The antibody Fv covers a loop-rich face of a bacterial transposase, where a glycine-rich stretch near the N-terminus lies beside short strands, the end of a helix and a run of charged residues.

Target sequence: MIPVPGGVKVWLATGHTDMRKGFPGLSLMVQETLKRDPMCGHLFVFRGRGGGLIKVIWHDGQGACLFTKKLERGRFIWPSAADGTVVITPGQLGYLLEGIDWRMPQKTWRPTSVG

Starting Fv: VH: EVQLQQSGPELVKPGASVKMSCKASGYTFTDYYMHWVKQKPGQGLEWIGYIHAGYDYTKYNEKFKGKATLTSDKSSSTAYMELSSLTSEDSAVYYCARGDTLDYWGQGTLVTVSA VL: DIVMTQSPATLSVTPGDRVSLSCRASQSINNLLHWYRQKSHESPRLLIKYATTLQSGIPSRFSGSGSGSDFTLSINSVEPEDVGVYYCQNDVLGKSTFGSGTKLEIK

The predicted pose of the binder on its target:
Amino acid sequence: MIPVPGGVKVWLATGHTDMRKGFPGLSLMVQETLKRDPMCGHLFVFRGRGGGLIKVIWHDGQGACLFTKKLERGRFIWPSAADGTVVITPGQLGYLLEGIDWRMPQKTWRPTSVG
Amino acid sequence: EVQLQQSGPELVKPGASVKMSCKASGYTFTDYYMHWVKQKPGQGLEWIGYIHAGYDYTKYNEKFKGKATLTSDKSSSTAYMELSSLTSEDSAVYYCARGDTLDYWGQGTLVTVSA
Amino acid sequence: DIVMTQSPATLSVTPGDRVSLSCRASQSINNLLHWYRQKSHESPRLLIKYATTLQSGIPSRFSGSGSGSDFTLSINSVEPEDVGVYYCQNDVLGKSTFGSGTKLEIK
Repeated sequence: MIPVPGGVKVWLATGHTDMRKGFPGLSLMVQETLKRDPMCGHLFVFRGRGGGLIKVIWHDGQGACLFTKKLERGRFIWPSAADGTVVITPGQLGYLLEGIDWRMPQKTWRPTSVG
Repeated sequence: EVQLQQSGPELVKPGASVKMSCKASGYTFTDYYMHWVKQKPGQGLEWIGYIHAGYDYTKYNEKFKGKATLTSDKSSSTAYMELSSLTSEDSAVYYCARGDTLDYWGQGTLVTVSA
Repeated sequence: DIVMTQSPATLSVTPGDRVSLSCRASQSINNLLHWYRQKSHESPRLLIKYATTLQSGIPSRFSGSGSGSDFTLSINSVEPEDVGVYYCQNDVLGKSTFGSGTKLEIK
């Protein structure tokens, strides 16, 4: 499991990303495409063209971290937003990583502003 | 209830330093960024920088590097800003605000630099 | 550095008017644009985050639109309590830059 502190946001890059990129290439995408600081401690999540491979990058105060998960079959459920990124909760990330539908909140739990 | 309580007004002489505080309550201090913002009388807002107490990361506006120093104390849930080598241009109200969007603001600390 | 240009500098209105405040960024900032209102002698207050998302506790007469470089804050029916200075702000690359503000006054 990725250790996610409270208050940390999870930024999903919509669409698909060249999964041959390692941390330097994904970090550059955070800066140039997402317009965010890759050092900020938030998580940035990218999905490959086939939908079964994701990479998550972040800085944890000690260094650069990269997490990769490849499904043996099936695809990660992904947002359809047209304009680049979606911010999700750490709980939604947990559901996403388990391959379940993270968009169906059972408790209607919502931060007072955005999910 | 989220609250940011700032230290009281400061009257200081040119060339001196001042250190002000921003005490956070109502949330987990180490999970969020604390931003600092300057406002000269009758003027707009100018971002100074931020600190993340839990991640131990700071970022400064280039204009304020060497002028402002941001620190925090996890045990007291308090963020600090020190301004050095004060001049009349440093006379302003200084706000702390919780990030990454600035959803809660302190009441401001007035700093007056007078010979 | 990204320059944030707000217009108009001052807007005088009658209660009940629909108003629009403009904020333009010198380059694309995606949706990383936030709106604040500062009443006289008060701290700023977040109204809209990520260009279009209404902050909890803000009246529904406020709305935001735009993306890329052109952004608008709209007030459907201005109330006397809406008097103040409105700032837009981007946080591209973790750096915050505020616009110069639009002062909203009641005639």

All structures are computed, and every statement about binding is a prediction from a modelled interface, not a measurement. Numbering is sequential along each chain. Binder residues are marked VH or VL, and unmarked residues belong to the target. Each design is built on and compared with the working design, the best so far, which is initially the starting Fv.

## Design 1

VH D31W + VH Y55F + VL L93F gives a predicted loss. The original residues rest against G6, the turn at D60 and G61, and Q31 and K35, respectively. Phenylalanine lacks the hydroxyl with which VH Y55 can hydrogen-bond to the H59 backbone. That may matter, but the new complex is too uncertain to show it.

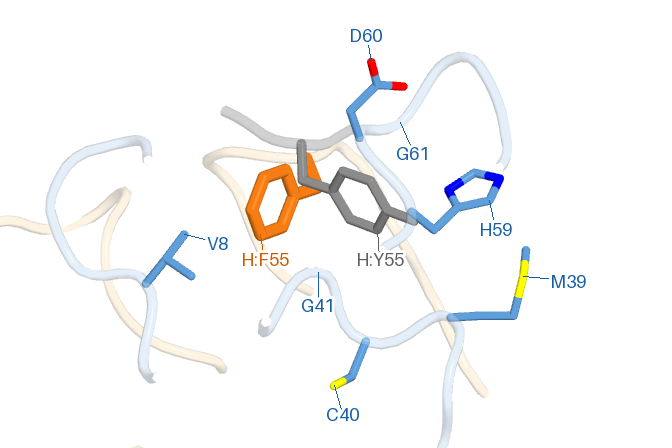
VH Y55F near G41, H59, D60 and G61, with the old side chain gray, the new one orange and target residues blue. These views use one predicted model apiece and draw its polar contacts as dashes; the text counts only contacts that most of the models share.

## Design 2

VH D31S + VH Y57V + VL S28R + VL N30E is strongly disfavored by the calculation, and no reliable binding mode emerges. Valine cannot reproduce the hydrogen bond from VH Y57 to D37. VL N30 donates one to the T33 backbone, which a glutamate side chain is unsuited to do.

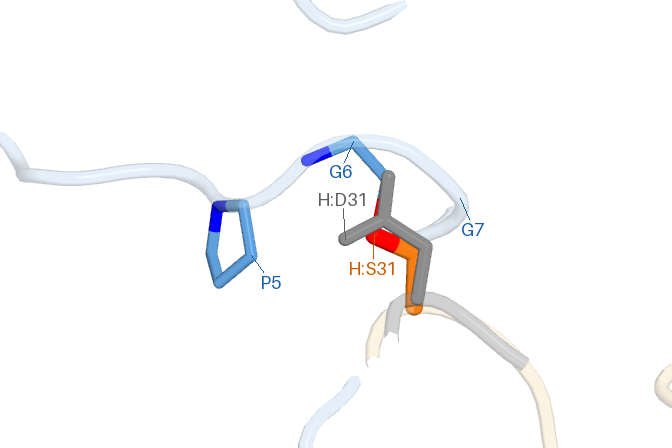
VH D31S laid onto the earlier pose, beside P5, G6 and G7.

## Design 3

With VH Y50S + VL S56P, predicted affinity is higher, and this becomes the working design. VH S50 gives up the tyrosine's hydrogen bond to D37, while VL position 56 stays clear of the target. Elsewhere, VH Y57 settles against D37, VL Y50 reaches V87, and VH Y55 eases away from G41. These small rearrangements do not clearly explain the gain.

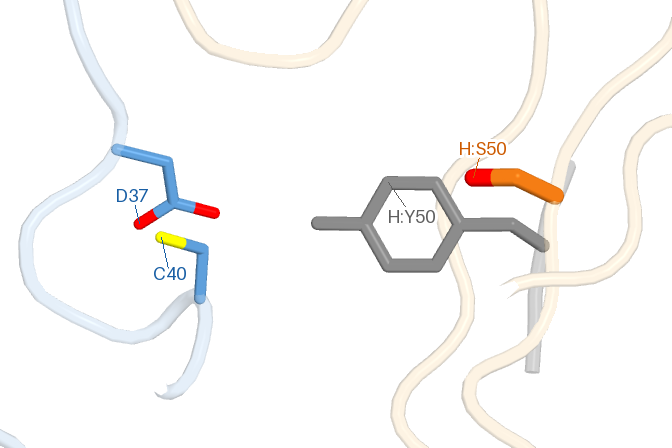
VH Y50S near D37 and C40.

## Design 4

VH H52Y + VH Y57I ranks lower. VH H52 only grazes C40, but VH Y57 hydrogen-bonds to D37 and lies against M39. Isoleucine offers nothing polar to the aspartate, a plausible cost, although the model cannot place this variant with confidence.

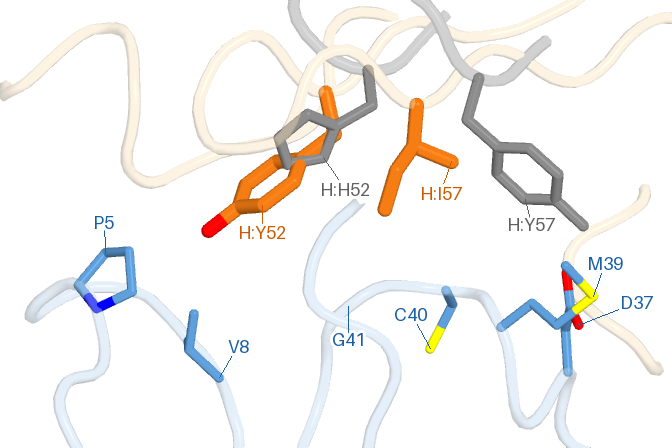
VH Y57I and VH H52Y near D37, M39, C40 and G41.

## Design 5

VH Y32K + VH Y57R + VL L93Y is predicted to destabilize the complex. VH R57 forms a salt bridge with D37 and a hydrogen bond to the M39 backbone. However, VH K32 largely withdraws from G7, VL Y93 loses the leucine's packing against R36, and VH Y33 no longer hydrogen-bonds to C40. These and other scattered losses seem to outweigh the new charge pair.

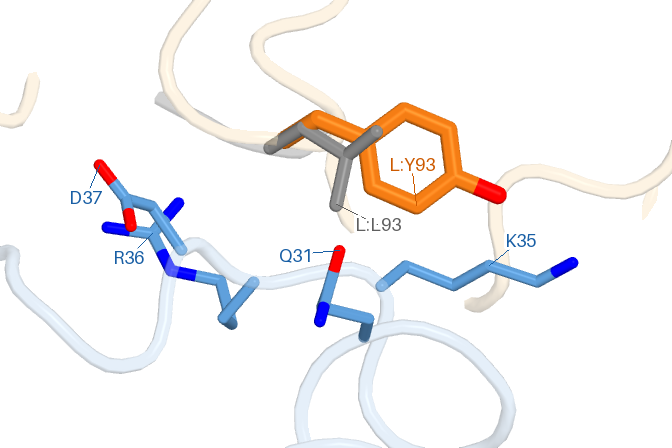
VL L93Y beside Q31, K35, R36 and D37.

## Design 6

A large predicted loss follows VH Y57D + VL D91N. No dependable structure results, but the earlier contacts suggest two electrostatic costs: VH D57 would put a negative charge beside D37, and neutral VL N91 cannot keep the salt bridge to R36.

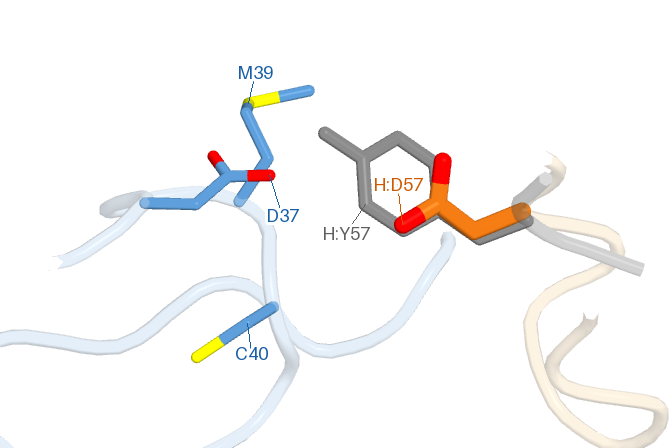
VH Y57D laid onto the earlier pose, near D37, M39 and C40.

## Design 7

VH Y32R + VL L32Q ranks far lower and leaves the binding mode unresolved. VH Y32 lies against G7, while VL L32 nestles among W11, K35 and R36. Leucine suits the indole ring and the aliphatic stems of those basic residues, probably better than polar glutamine does.

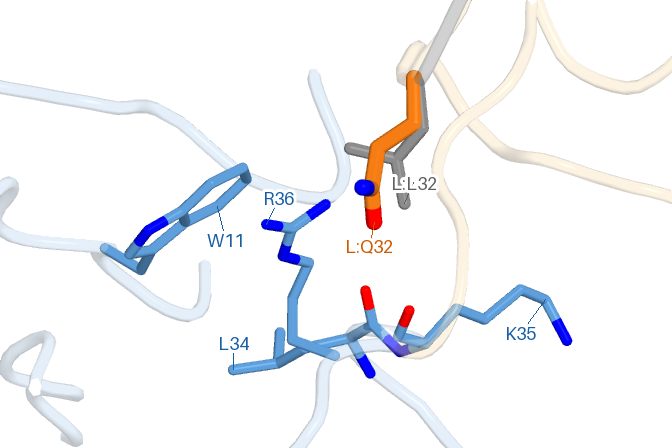
VL L32Q laid onto the earlier pose, beside W11, K35 and R36.

## Design 8

For VH Y32T + VL N30F + VL V92A, predicted affinity is much lower. The changes remove the ring over G7, the amide that bonds to the T33 backbone, and some of the nonpolar surface against K35. Without a trustworthy model, their contributions cannot be separated.

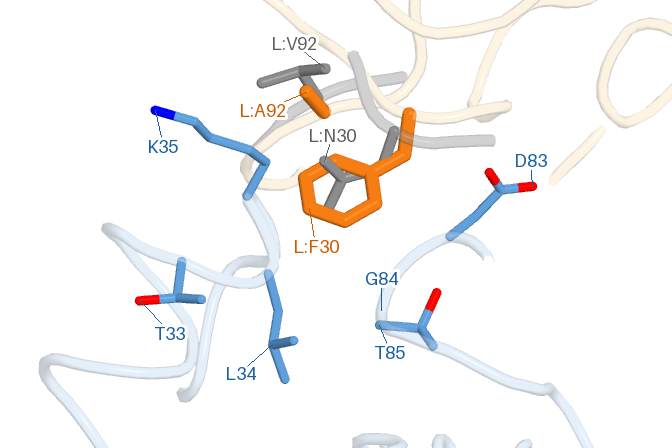
VL N30F and VL V92A near T33, L34, K35 and D83.

## Design 9

The calculation heavily disfavors VH Y32E + VH Y57E + VL Y50L + VL V92A and finds no convincing arrangement. An acid at VH position 57 again risks repelling D37. The other changes replace side chains that cover G7, W11, V87 and K35.

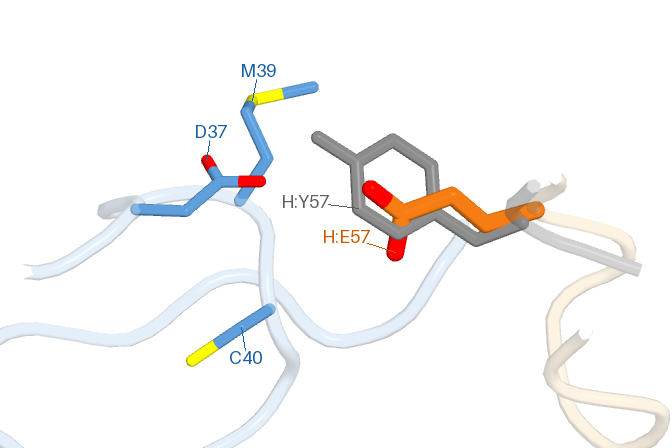
VH Y57E laid onto the earlier pose, near D37, M39 and C40.

## Design 10

VH Y57H + VL L93F + VL G94I brings a large predicted loss, with the Fv's placement uncertain. VL L93 fits against Q31, K35 and R36 and forms a backbone hydrogen bond with K35. Extra bulk there and at neighboring VL G94 could crowd the loop, while the shorter histidine may not reach D37.

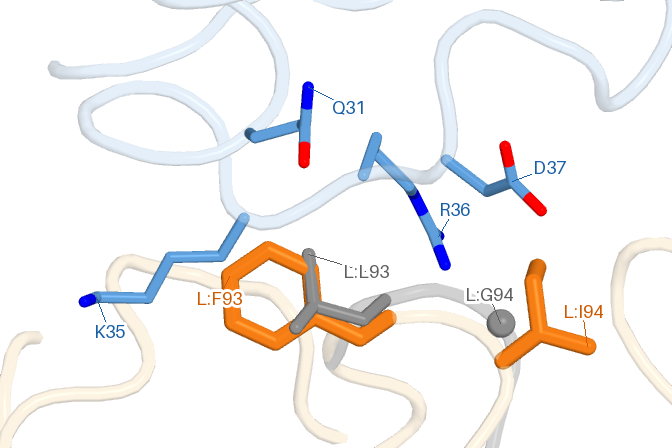
VL L93F and VL G94I near Q31, K35, R36 and D37.

## Design 11

VH D31G + VH Y33E + VH H52Y + VH Y57I gives a large predicted gain and becomes the working design. The Fv shifts on the target. VH E33 trades the tyrosine's contact with C40 for a hydrogen bond to H42, VH Y52 lies against G41 and H42, and VH I57 leaves D37 and M39 for G61. The VH G31 backbone bonds to K9, and VH T30 to the G6 backbone.

VH H52Y + VH Y57I alone ranks lower in design 4, so the reversal depends on adding VH D31G, VH Y33E or both. Removing the ring at VH position 33 may make room for one at VH position 52.

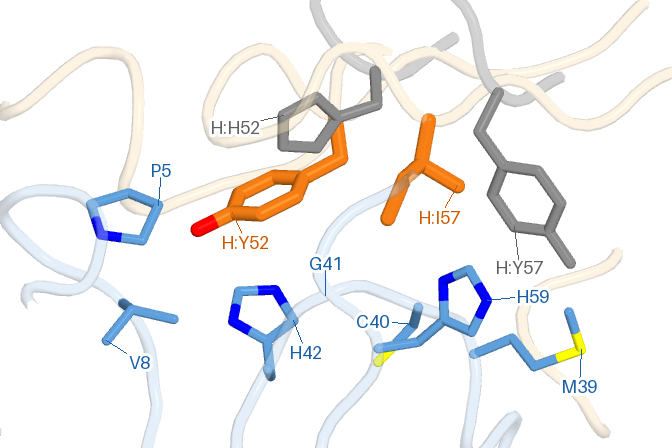
VH Y57I and VH H52Y near M39, C40, G41 and H42.

## Design 12

VL S28D + VL Y50A leaves predicted affinity essentially unchanged, and the working design stays. VL position 28 skims K35 before and after, forming no salt bridge. In this pose VL Y50 only brushes W11 and R36, which may be why its ring is dispensable.

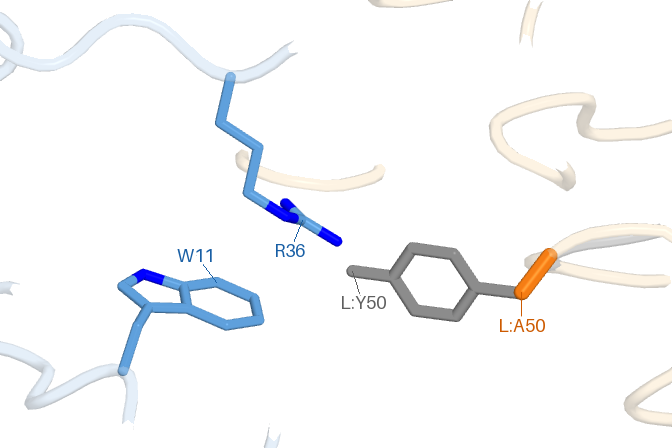
VL Y50A near W11 and R36.

## Design 13

VH Y52T + VH Y55S is predicted to destabilize the complex severely. Between them, the tyrosines cover P5, G41, H42, W58 and D60. Threonine and serine retain a hydroxyl but are probably too short to span that surface, and the modelled complex becomes unreliable.

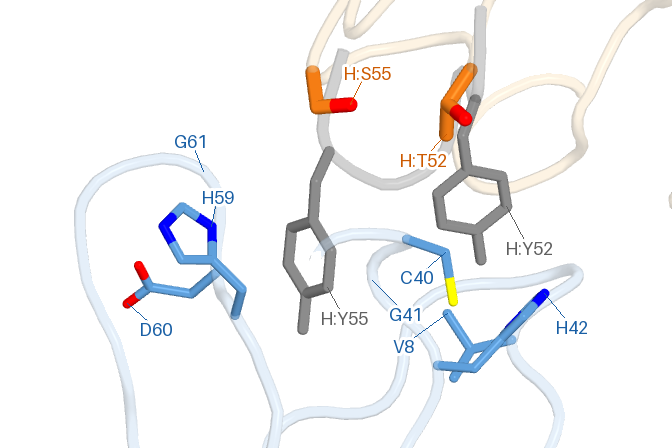
VH Y55S and VH Y52T near G41, H42, H59 and D60.

## Design 14

VH Y55L + VL L32G + VL Y50F + VL L93I ranks much lower, with no well-defined structure. The changes take the ring away from P5 and W58, remove one leucine from K35 and reshape another beside it. Given design 12, the mild change at VL Y50 is the least likely cause.

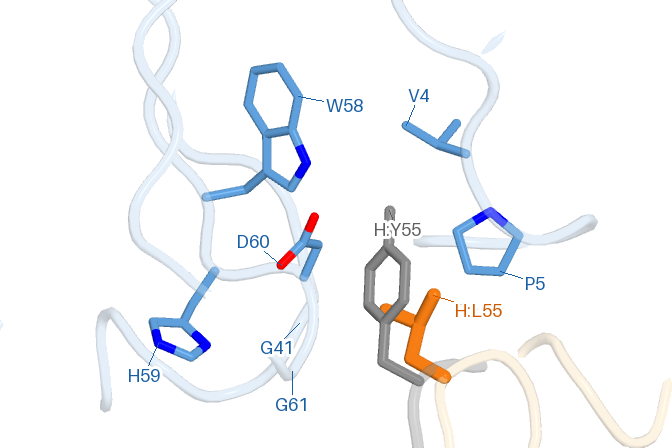
VH Y55L laid onto the earlier pose, near P5, G41, W58 and D60.

## Design 15

VH G54T + VH Y55T + VL D91E + VL G94D is strongly disfavored by the calculation. Both new VL acids form salt bridges with R36, but VL D94 also sits close to the like-charged D37. The Fv moves, VH T55 loses hold of the target, and the hydrogen bonds to G6 and K9 from VH T30 and VH G31 disappear. The added salt bridges apparently cannot compensate.

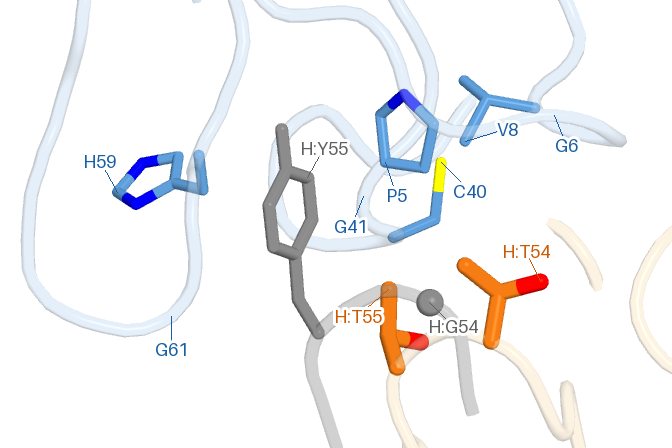
VH Y55T and VH G54T near P5, G6, G41 and H59.

## Design 16

VH G31D + VH S50Y + VH T58I is predicted to stabilize the complex and is carried forward. Two of these changes restore starting residues. VH D31 hydrogen-bonds to the backbones of G6 and G7, replacing the glycine's bond to K9. VH Y32 returns to G7, VH Y52 moves onto P5, and VH Y55 reaches V8. Since VH Y50 only grazes D37 and C40 and VH I58 makes no lasting contact, a closer fit to the N-terminal loop is a plausible, though not isolated, cause.

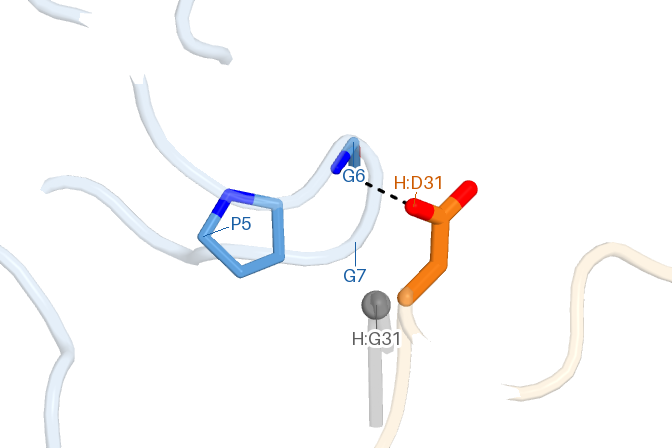
VH G31D beside P5, G6 and G7, with the old binder laid onto the new pose.

## Design 17

VH Y52W + VH K59Y + VH D100G + VL L32R produces a large predicted loss. VH K59 can no longer form its salt bridge with D37, nor VH D100 its bridges with K9 and R36. VL R32 would also bring positive charge beside K35 and R36. These costs are inferred, as the new structure is too doubtful to interpret.

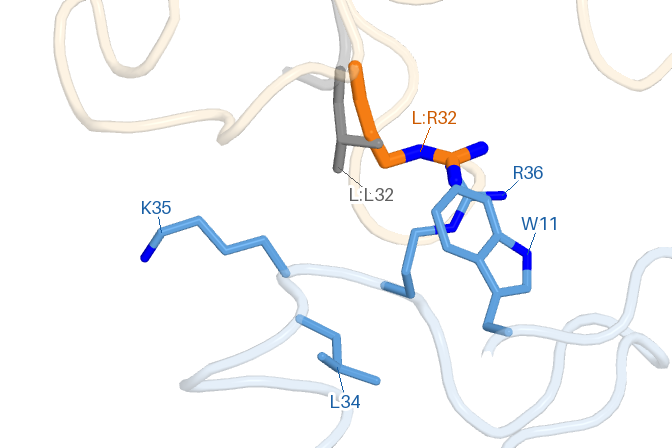
VL L32R laid onto the earlier pose, beside W11, K35 and R36.

## The final design

Design 16 is the best overall, ranking far higher than the start, with a confidently modelled interface. Its net changes are VH Y33E + VH H52Y + VH Y57I + VH T58I + VL S56P.

Final Fv: VH: EVQLQQSGPELVKPGASVKMSCKASGYTFTDYEMHWVKQKPGQGLEWIGYIYAGYDIIKYNEKFKGKATLTSDKSSSTAYMELSSLTSEDSAVYYCARGDTLDYWGQGTLVTVSA VL: DIVMTQSPATLSVTPGDRVSLSCRASQSINNLLHWYRQKSHESPRLLIKYATTLQPGIPSRFSGSGSGSDFTLSINSVEPEDVGVYYCQNDVLGKSTFGSGTKLEIK

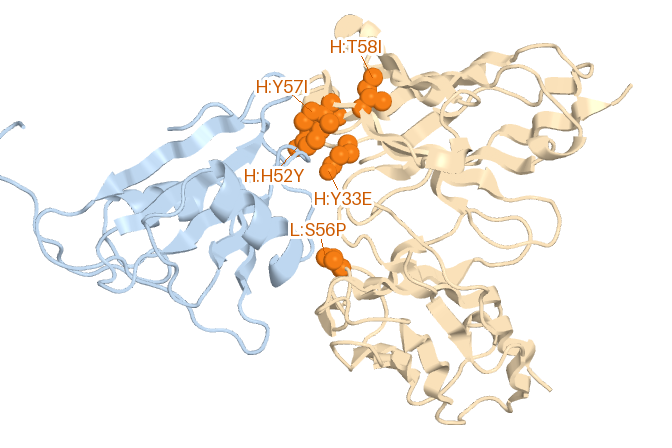
The whole final complex, with the target pale blue, the binder pale orange and side chains that differ from the start as orange spheres.

## What the target wants

The predictions favor aromatic cover for the target's proline- and glycine-rich loops: VH Y32 on G7, VH Y52 on P5, and VH Y55 across P5, V8, G41 and D60. VH D31 bonds to the exposed loop backbone. VH E33, bonding to H42, is favored as part of a set with VH Y52 and VH I57, the latter against G61.

Around K35, the favored side chains are medium-sized and nonpolar (VL L32, VL V92 and VL L93), with the amide of VL N30 reaching the T33 backbone. Complementary charges complete the interface: VH D100 with K9 and R36, VL D91 with R36, and VH K59 with D37.

The calculations disfavor designs that place acids beside D37, remove those salt bridges, or replace VH Y32, VH Y55, VL L32 or VL L93. New salt bridges do not rescue designs that lose packing elsewhere. Because every design combines changes, these preferences hold more firmly for groups of residues than for any single position.